# Mutating an antibody Fv against a histidine kinase domain protein

The target is a signal transduction histidine kinase dimerisation/phosphoacceptor domain-containing protein from a Betaproteobacteria bacterium.

Target sequence: MMSSHPDHPISEAGSRASEHAAQEVRRLMHELMNQLEIISGCAHLVGLHPALGTTERDDIQRILSAVGQSRALAQDLGQRLISPGQ

Starting Fv, numbered sequentially along each chain: VH: QVQLVQSGAEVKKPGASVKVSCKASGYTFEYATYSWVRQAPGQGIEWMGWIYRYDGATNYAQKVQGRVTMTTDRSTSTAYMDLRSLRSDDTAVYYCARYIYVYGDNGESYYVDEVWGQGTTVTVSS VL: DVVMTQSPLSLPVTLGQPASISCRSSQSLQSRYGNNYLNWFQQRPGQSPRRLIYKASNRDSGVPDRFSGSGSGTDFTLKISRVEAEDVGFYYCMQDHYEKRTFGGGTKVEIK

A model of the two together, with the target as the first chain:
């Protein structure tokens, strides 16, 4: 019971809640990164075909660049959420 | 590194067919495109078509449409160009080239022109 | 089909002097995003073609910086700032904006 009673209830409960929130952020980040990888892989495969028009290839490059930027933003967001009270 | 080695010179009569091979050595990339061009004596370069190794899709120049077939053999890393119903104006050096489209981290995308074969002389004479 | 017209057909040049080759296409080679899909090839005597420039102005790997490309839309130029003996040969423009590629007629560069 070491601190779940009056002398530590908020600090121990806050520590568990903070750990659960951090675990959930990591899980969501993992899932988001997986989806970005699927988007990147599918867009890349479509973009490799020689029959694709050059405007469409330029579109594919923009998609891949946006995925890369999204990965960076998600990592930054995850870092900020795991370290609350900045 | 990739090298393209083409089959040897051919002498054919009008109406015959010729099949030129282009063997890739070293690393072969699944999503490579093979292009074929020809160059008649004393003349410029004429594009004939391409074949995509991954799915076998082709695109042929209108001038040879209906007379040309391009194929690949994945097991031997070889591309083929078969030209039928030969005429004297098909006399040329035939080149294969292999290239890959690349999407770079810097936001640029382009074909990487990796290698060209040494050329195959096809002479069509009556 | 896209017609690619080069000029001049023959270009005698003095060693160490600049050379300039023009290429005009019958249709724009520019994508919606402003990329120009025009390439320059060199063919030395007895050799296979070699790409020098892609997307109008980008030098391919290993190409000396005396080669430069410029232009957009339908009008393009290849420049050699100081011609060297090894630059003798034929030069071709090629478009890959459309699915069916086309080459220009070629320009012979020779030392006078």
């Amino acid at each position: 019971m070491m601190s779940s009673h009056p002398d530590h209830p908020i600090s121990e409960a806050g520590s568990r809640a903070s750990e659960h929130a951090a675990q959930e952020v990591r899980r969501l980040m993992h899932e988001l990164m997986n989806q970005l990888e699927i988007i990147s892989g599918c867009a890349h495969l479509v973009g490799l075909h020689p029959a694709l028009g050059t405007t469409e290839r330029d579109d594919i490059q923009r998609i891949l660049s946006a995925v890369g930027q999204s990965r960076a933003l998600a990592q930054d967001l995850g870092q900020r959420l795991i370290s609350p009270g900045q | 590194q990739v090298q393209l080695v083409q089959s040897g010179a051919e002498v054919k009569k009008p109406g015959a067919s010729v099949k030129v091979s282009c063997k890739a050595s070293g690393y072969t990339f699944e999503y490579a495109t093979y292009s074929w061009v020809r160059q008649a004596p004393g003349q410029g370069i004429e594009w004939m078509g391409w074949i995509y190794r991954y799915d076998g899709a082709t695109n042929y120049a209108q001038k040879v449409q209906g007379r040309v077939t391009m194929t690949t053999d994945r097991s031997t890393s070889t591309a083929y160009m078969d030209l039928r119903s030969l005429r004297s104006d098909d006399t040329a050096v035939y080149y294969c080239a292999r290239y890959i489209y690349v999407y770079g981290d810097n936001g640029e995308s382009y074909y990487v022109d990796e290698v060209w074969g040494q050329g195959t002389t096809v002479t069509v004479s009556s | 089909d896209v017609v690619m017209t080069q000029s001049p057909l023959s270009l005698p040049v003095t060693l160490g002097q600049p050379a300039s080759i023009s290429c005009r296409s019958s249709q724009s080679l520019q994508s919606r995003y402003g990329n120009n899909y025009l390439n320059w090839f060199q063919q030395r005597p007895g050799q296979s073609p070699r790409r020098l420039i892609y997307k109008a102005s980008n030098r391919d790997s290993g190409v000396p910086d005396r080669f430069s490309g410029s232009g957009s839309g339908t009008d393009f130029t290849l420049k050699i700032s100081r011609v060297e003996a090894e630059d003798v040969g034929f030069y071709y423009c090629m478009q890959d904006h459309y699915e069916k590629r086309t080459f220009g007629g070629g320009t012979k560069v020779e030392i006078k």

All structures and binding outcomes here come from computation, not experiment.

## Step 1

Heavy-chain Y52F+G107N+Y111S alters a ring resting on target H49 and P50, a glycine grazing target Q61 and S65, and a tyrosine hydrogen-bonded to target R57. With these mutations in place, the binder is predicted to fall far below the reference, the starting design. No reliable pose emerges, so the cause is unclear.

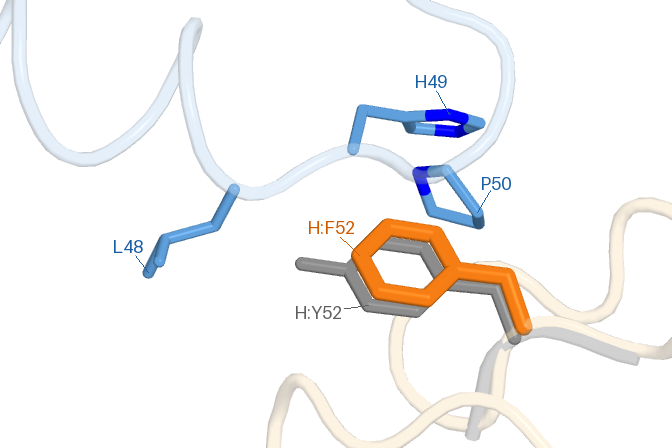
Heavy-chain Y52F overlaid on the reference pose, with the old side chain gray, the new one orange, and target L48, H49 and P50 blue. Only one of the repeated predictions is pictured each time, with dashes for its possible hydrogen bonds; only those that persist from model to model count as bonds in the text.

## Step 2

Heavy-chain S109L joins light-chain Y37L+D96T. Y37 lies against target T54 and hydrogen-bonds to target D58; D96 grazes target T54, and S109 target R57, D58 and Q61. According to the structural model, the combination greatly decreases binding. The new pose is uncertain, but leucine cannot replace tyrosine's hydrogen bond, which may contribute.

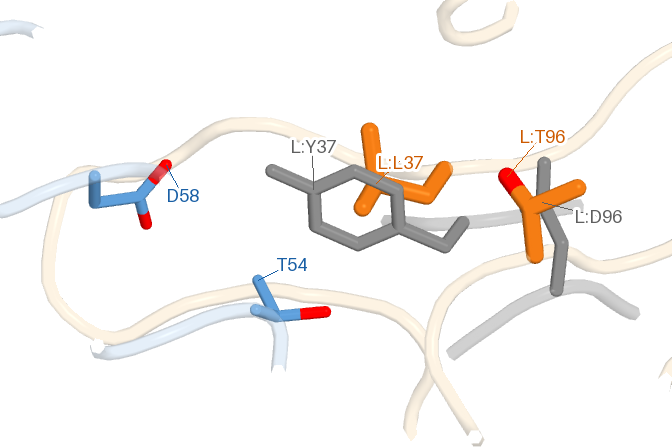
Light-chain Y37L+D96T beside target T54 and D58.

## Step 3

Heavy-chain Y103E is evaluated with light-chain Y33V+E99M. Y103 nestles among target H44, G47, L48, R57, I60, Q61 and L64, hydrogen-bonding to the G47 backbone. Y33 covers target D58, D59 and R62, and E99 meets target A51. This binder is predicted to bind far more weakly than the reference. Its placement is unresolved; a charge in Y103's partly hydrophobic site is plausibly costly.

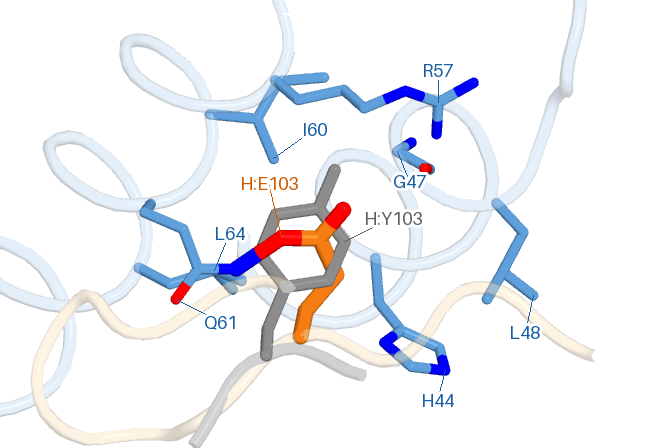
Heavy-chain Y103E among target H44, G47, L48, I60 and L64.

## Step 4

Heavy-chain T33R+S109Y accompanies light-chain Y37R. T33 sits on target P50, S109 skims the target helix around D58, and Y37 bonds to that aspartate. The change seems to hurt predicted binding badly. The model settles on no pose, though the larger heavy-chain residues may crowd the interface.

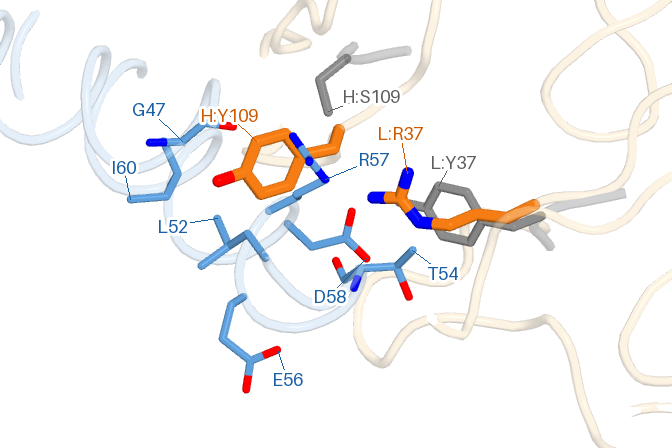
Heavy-chain S109Y and light-chain Y37R overlaid on the reference pose near target T54, R57 and D58.

## Step 5

Heavy-chain Y31F+Y52M+Y111V replaces tyrosines touching target L45 and L48, H49 and P50, and R57, respectively. Engineered into the reference, these mutations sharply loosen modelled binding. The new contacts cannot be assigned, but losing aromatic surface at heavy-chain 52 and 111 may matter.

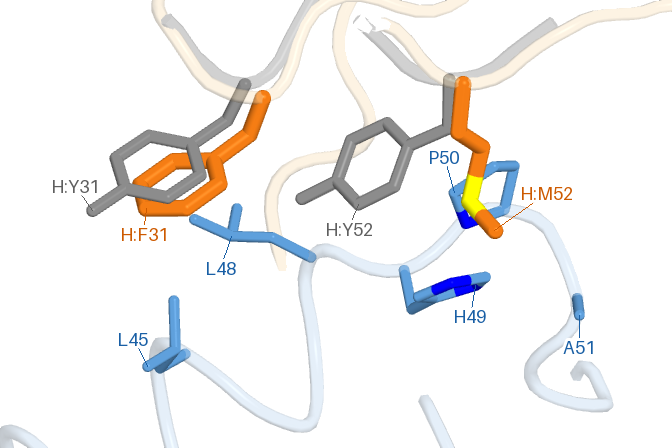
Heavy-chain Y31F+Y52M overlaid on the reference pose near target L45, L48, H49 and P50.

## Step 6

Heavy-chain Y52Q+D55N+G107Y changes the ring on target H49 and P50, an aspartate hydrogen-bonded to that histidine, and the glycine near target Q61 and S65. The variant is a drop, with far worse predicted binding. No dependable pose results. Polar glutamine may cover proline poorly, and tyrosine may restrict CDR-H3.

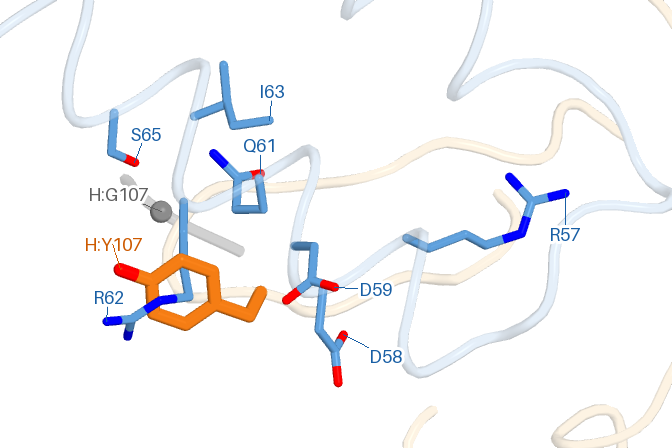
Heavy-chain G107Y overlaid on the reference pose near target Q61, R62 and S65.

## Step 7

Heavy-chain A57S+S109G changes marginal contacts: A57 brushes target H49, and S109 target R57, D58 and Q61. With this pair in place, the binder is expected to underperform the reference by a wide margin. Its pose is uncertain, and such light contacts do not explain the loss.

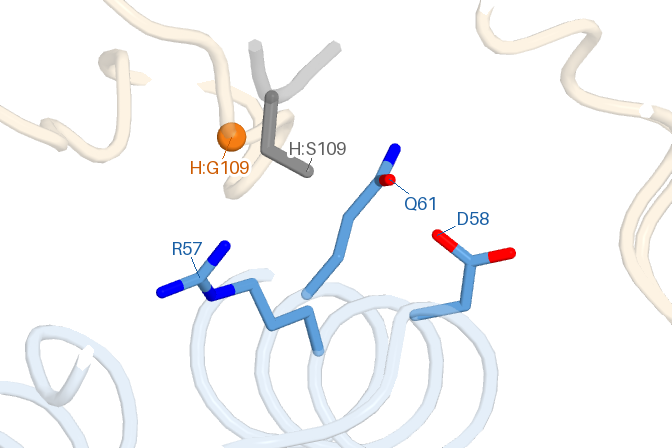
Heavy-chain S109G beside target R57, D58 and Q61.

## Step 8

Heavy-chain Y52I comes with light-chain Y33D. Y52 rests on target H49 and P50, while Y33 lies over target D58, D59 and R62 and hydrogen-bonds to D59. According to the model, the pair strongly decreases binding. No trustworthy pose is available, but an aspartate facing two target carboxylates probably meets repulsion.

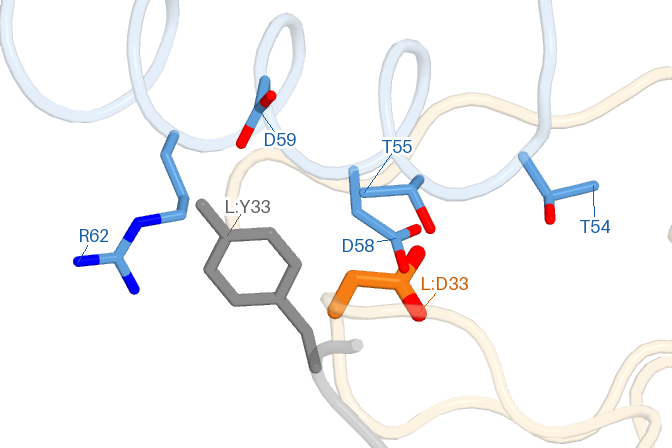
Light-chain Y33D overlaid on the reference pose near target D58, D59 and R62.

## Step 9

Light-chain R32Y+N35S is evaluated in CDR-L1. R32 leans on target T55 and forms a salt bridge with target D59; N35 hydrogen-bonds to target D58. This binder is predicted to bind more weakly than the reference. Neither new residue keeps a consistent contact, and losing the positive charge beside this acidic patch is a likely cost.

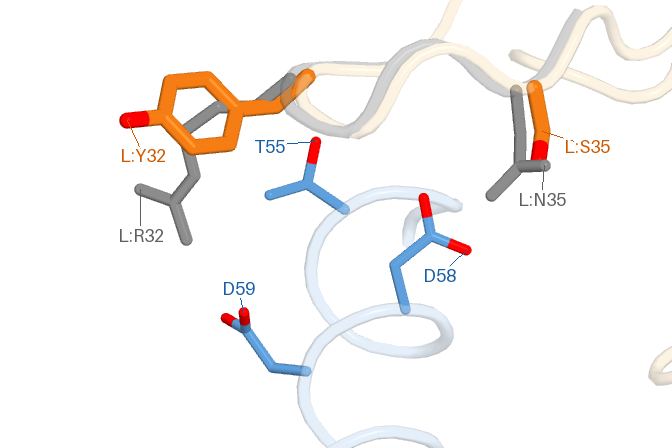
Light-chain R32Y+N35S beside target T55, D58 and D59.

## Step 10

Heavy-chain Y101W+G107Y joins light-chain Y33I. Y101 lies against target R57, G107 skims target Q61 and S65, and Y33 covers target D58, D59 and R62. The change seems to hurt computed binding. The geometry is unresolved, although isoleucine's inability to hydrogen-bond to target D59 may contribute.

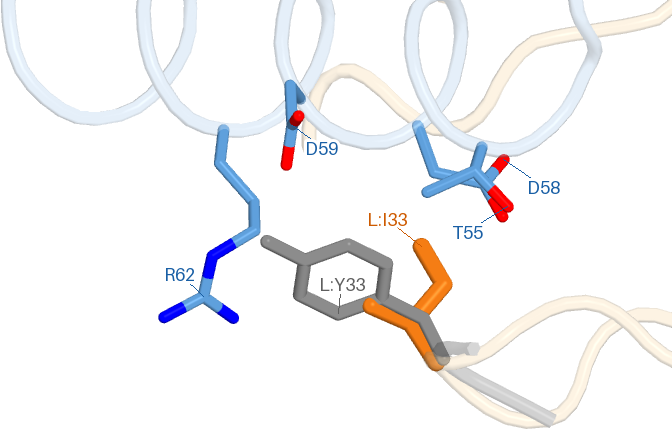
Light-chain Y33I overlaid on the reference pose near target D58, D59 and R62.

## Step 11

Heavy-chain Y101E+Y103R and light-chain Y33L replace the tyrosines on target R57, between target G47 and I60, and over target D59, respectively. Built into the reference, they greatly loosen predicted binding. The model cannot place this variant reliably. Flexible charged side chains may be poor substitutes for the CDR-H3 rings.

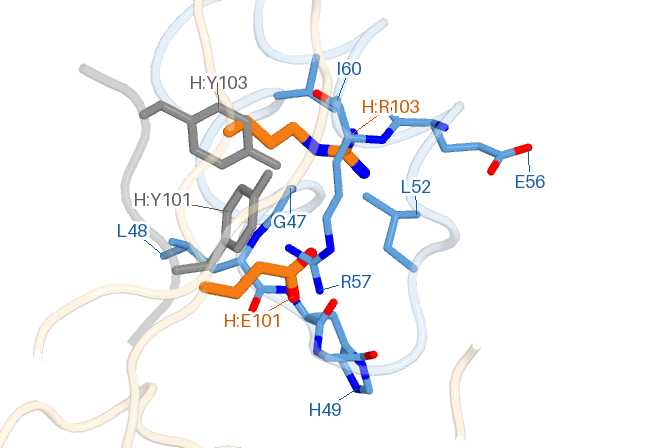
Heavy-chain Y101E+Y103R overlaid on the reference pose near target G47, P50, R57 and I60.

## Step 12

Light-chain N35L+Y37R replaces two hydrogen-bond partners of target D58, of which Y37 also touches target T54. The variant is a drop, as modelled binding is far worse. New contacts are unknown. Arginine could pair with aspartate in principle, so tyrosine's shape may matter more than charge here.

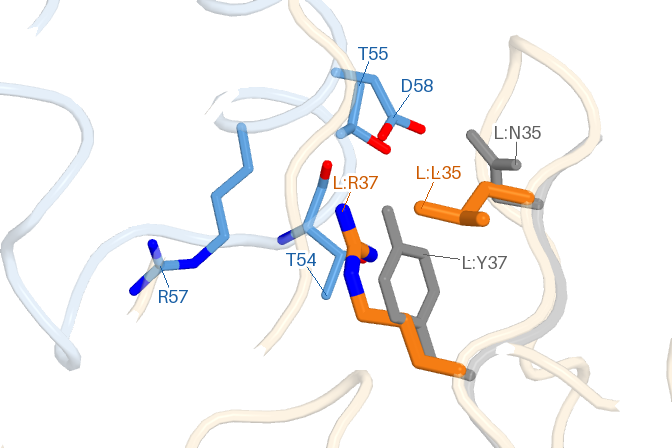
Light-chain N35L+Y37R overlaid on the reference pose near target T54 and D58.

## Step 13

Heavy-chain Y31I+D55S+Y111Q alters the ring on target L45 and L48 and the hydrogen-bond partners of target H49 and R57. With these in place, the binder is predicted to trail the reference badly. Without a credible pose, reduced coverage of the target leucines is only a guess at the cause.

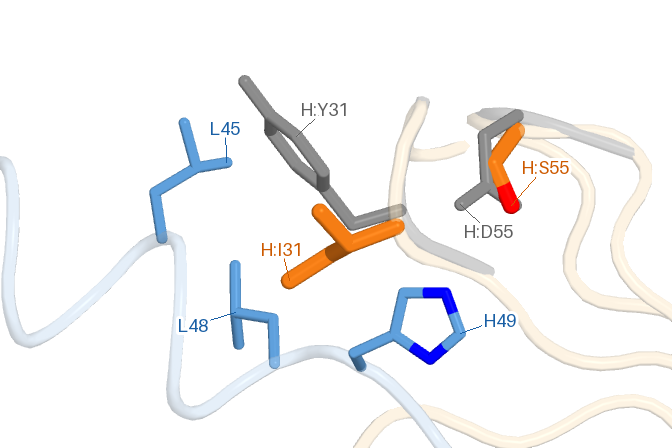
Heavy-chain Y31I+D55S overlaid on the reference pose near target L45, L48 and H49.

## Step 14

Heavy-chain G104D+Y110F changes CDR-H3, where G104 grazes target Q61 and Y110 has no lasting contact. According to the structural model, the pair increases binding, and it becomes the reference.

D104 makes a backbone hydrogen bond with target Q61, and F110 settles against target T54 and R57. Heavy-chain D105 and G107 gain backbone hydrogen bonds to target S65, and heavy-chain Y52 reaches target L48. Meanwhile, heavy-chain Y54 leaves target L45, and heavy-chain D55 and Y111 lose their bonds to target H49 and R57. The loop probably reseats along the helix, since aspartate is less flexible than glycine and phenylalanine is easier to bury than tyrosine. Neither mutation can be credited alone.

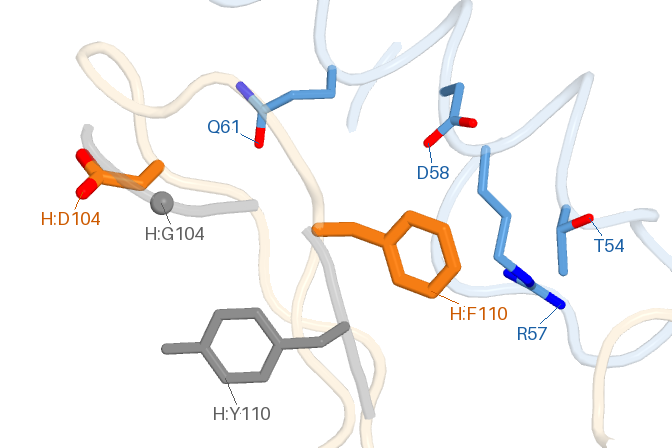
Heavy-chain G104D+Y110F near target T54, R57, D58 and Q61, with the earlier binder overlaid on the new pose.

## Step 15

Heavy-chain D105V is evaluated with light-chain S31N+N35K. D105 has a backbone hydrogen bond to target S65 and a salt bridge with target R71; S31 and N35 both hydrogen-bond to target D58. This binder is predicted to bind more strongly than the reference and replaces it.

N31 keeps the bond to target D58, adds one to the target T54 backbone, and fits against target T54 and T55. V105 keeps the backbone bond without the salt bridge, K35 only brushes target D58, and heavy-chain G107 loses its bond to target S65. Asparagine's longer reach may outweigh these losses, though its effect is not isolated.

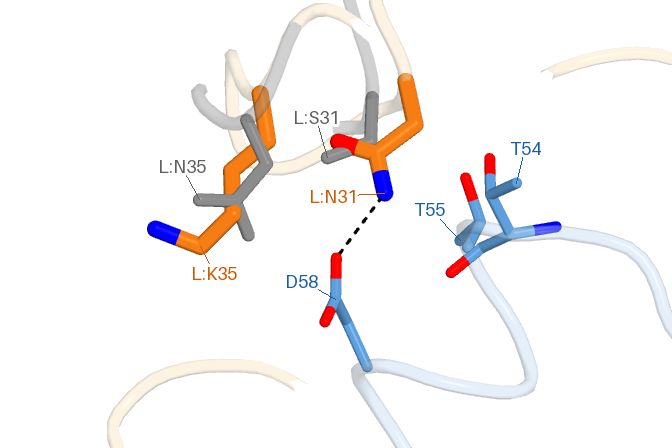
Light-chain S31N+N35K beside target T54, T55 and D58.

## Resulting design

The best design carries heavy-chain G104D+D105V+Y110F and light-chain S31N+N35K. Its predicted binding is far better than that of the starting Fv, with moderate confidence in the modelled interface.

Final sequence: VH: QVQLVQSGAEVKKPGASVKVSCKASGYTFEYATYSWVRQAPGQGIEWMGWIYRYDGATNYAQKVQGRVTMTTDRSTSTAYMDLRSLRSDDTAVYYCARYIYVYDVNGESFYVDEVWGQGTTVTVSS VL: DVVMTQSPLSLPVTLGQPASISCRSSQSLQNRYGKNYLNWFQQRPGQSPRRLIYKASNRDSGVPDRFSGSGSGTDFTLKISRVEAEDVGFYYCMQDHYEKRTFGGGTKVEIK

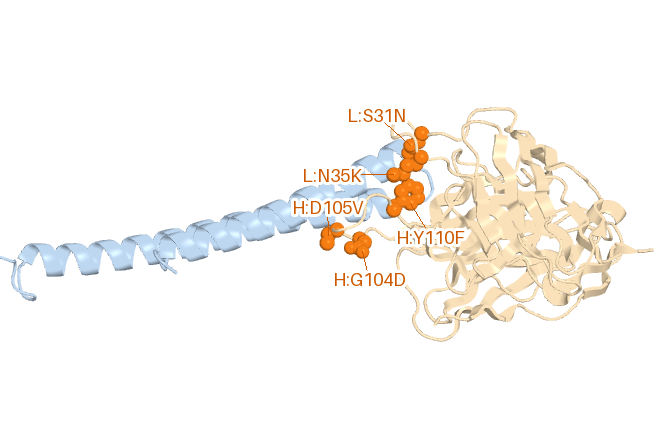
The whole final complex, with the target pale blue, the binder pale orange and the mutated side chains as orange spheres.

## What the target wants

The predictions favor aromatic coverage of the target's L45 to A51 stretch by heavy-chain F29, Y31, W50 and Y52, with heavy-chain Y101 on target P50 and R57 and heavy-chain Y103 bridging both helices. Further along CDR-H3, they favor a nonpolar ring at 110 and backbone hydrogen bonds from 104 and 105 to target Q61 and S65.

Around target T54, T55, D58 and D59, they favor hydrogen-bond donors and a positive charge: light-chain N31, R32, Y33, Y37 and H97, plus heavy-chain S109.

Because mutations always come in groups, the cautions are tentative. The predictions argue against replacing the tyrosines at heavy-chain 31, 52, 101, 103 and 111 or light-chain 33 and 37, placing an acid opposite target D58 and D59, and enlarging or removing the small side chain at heavy-chain 109.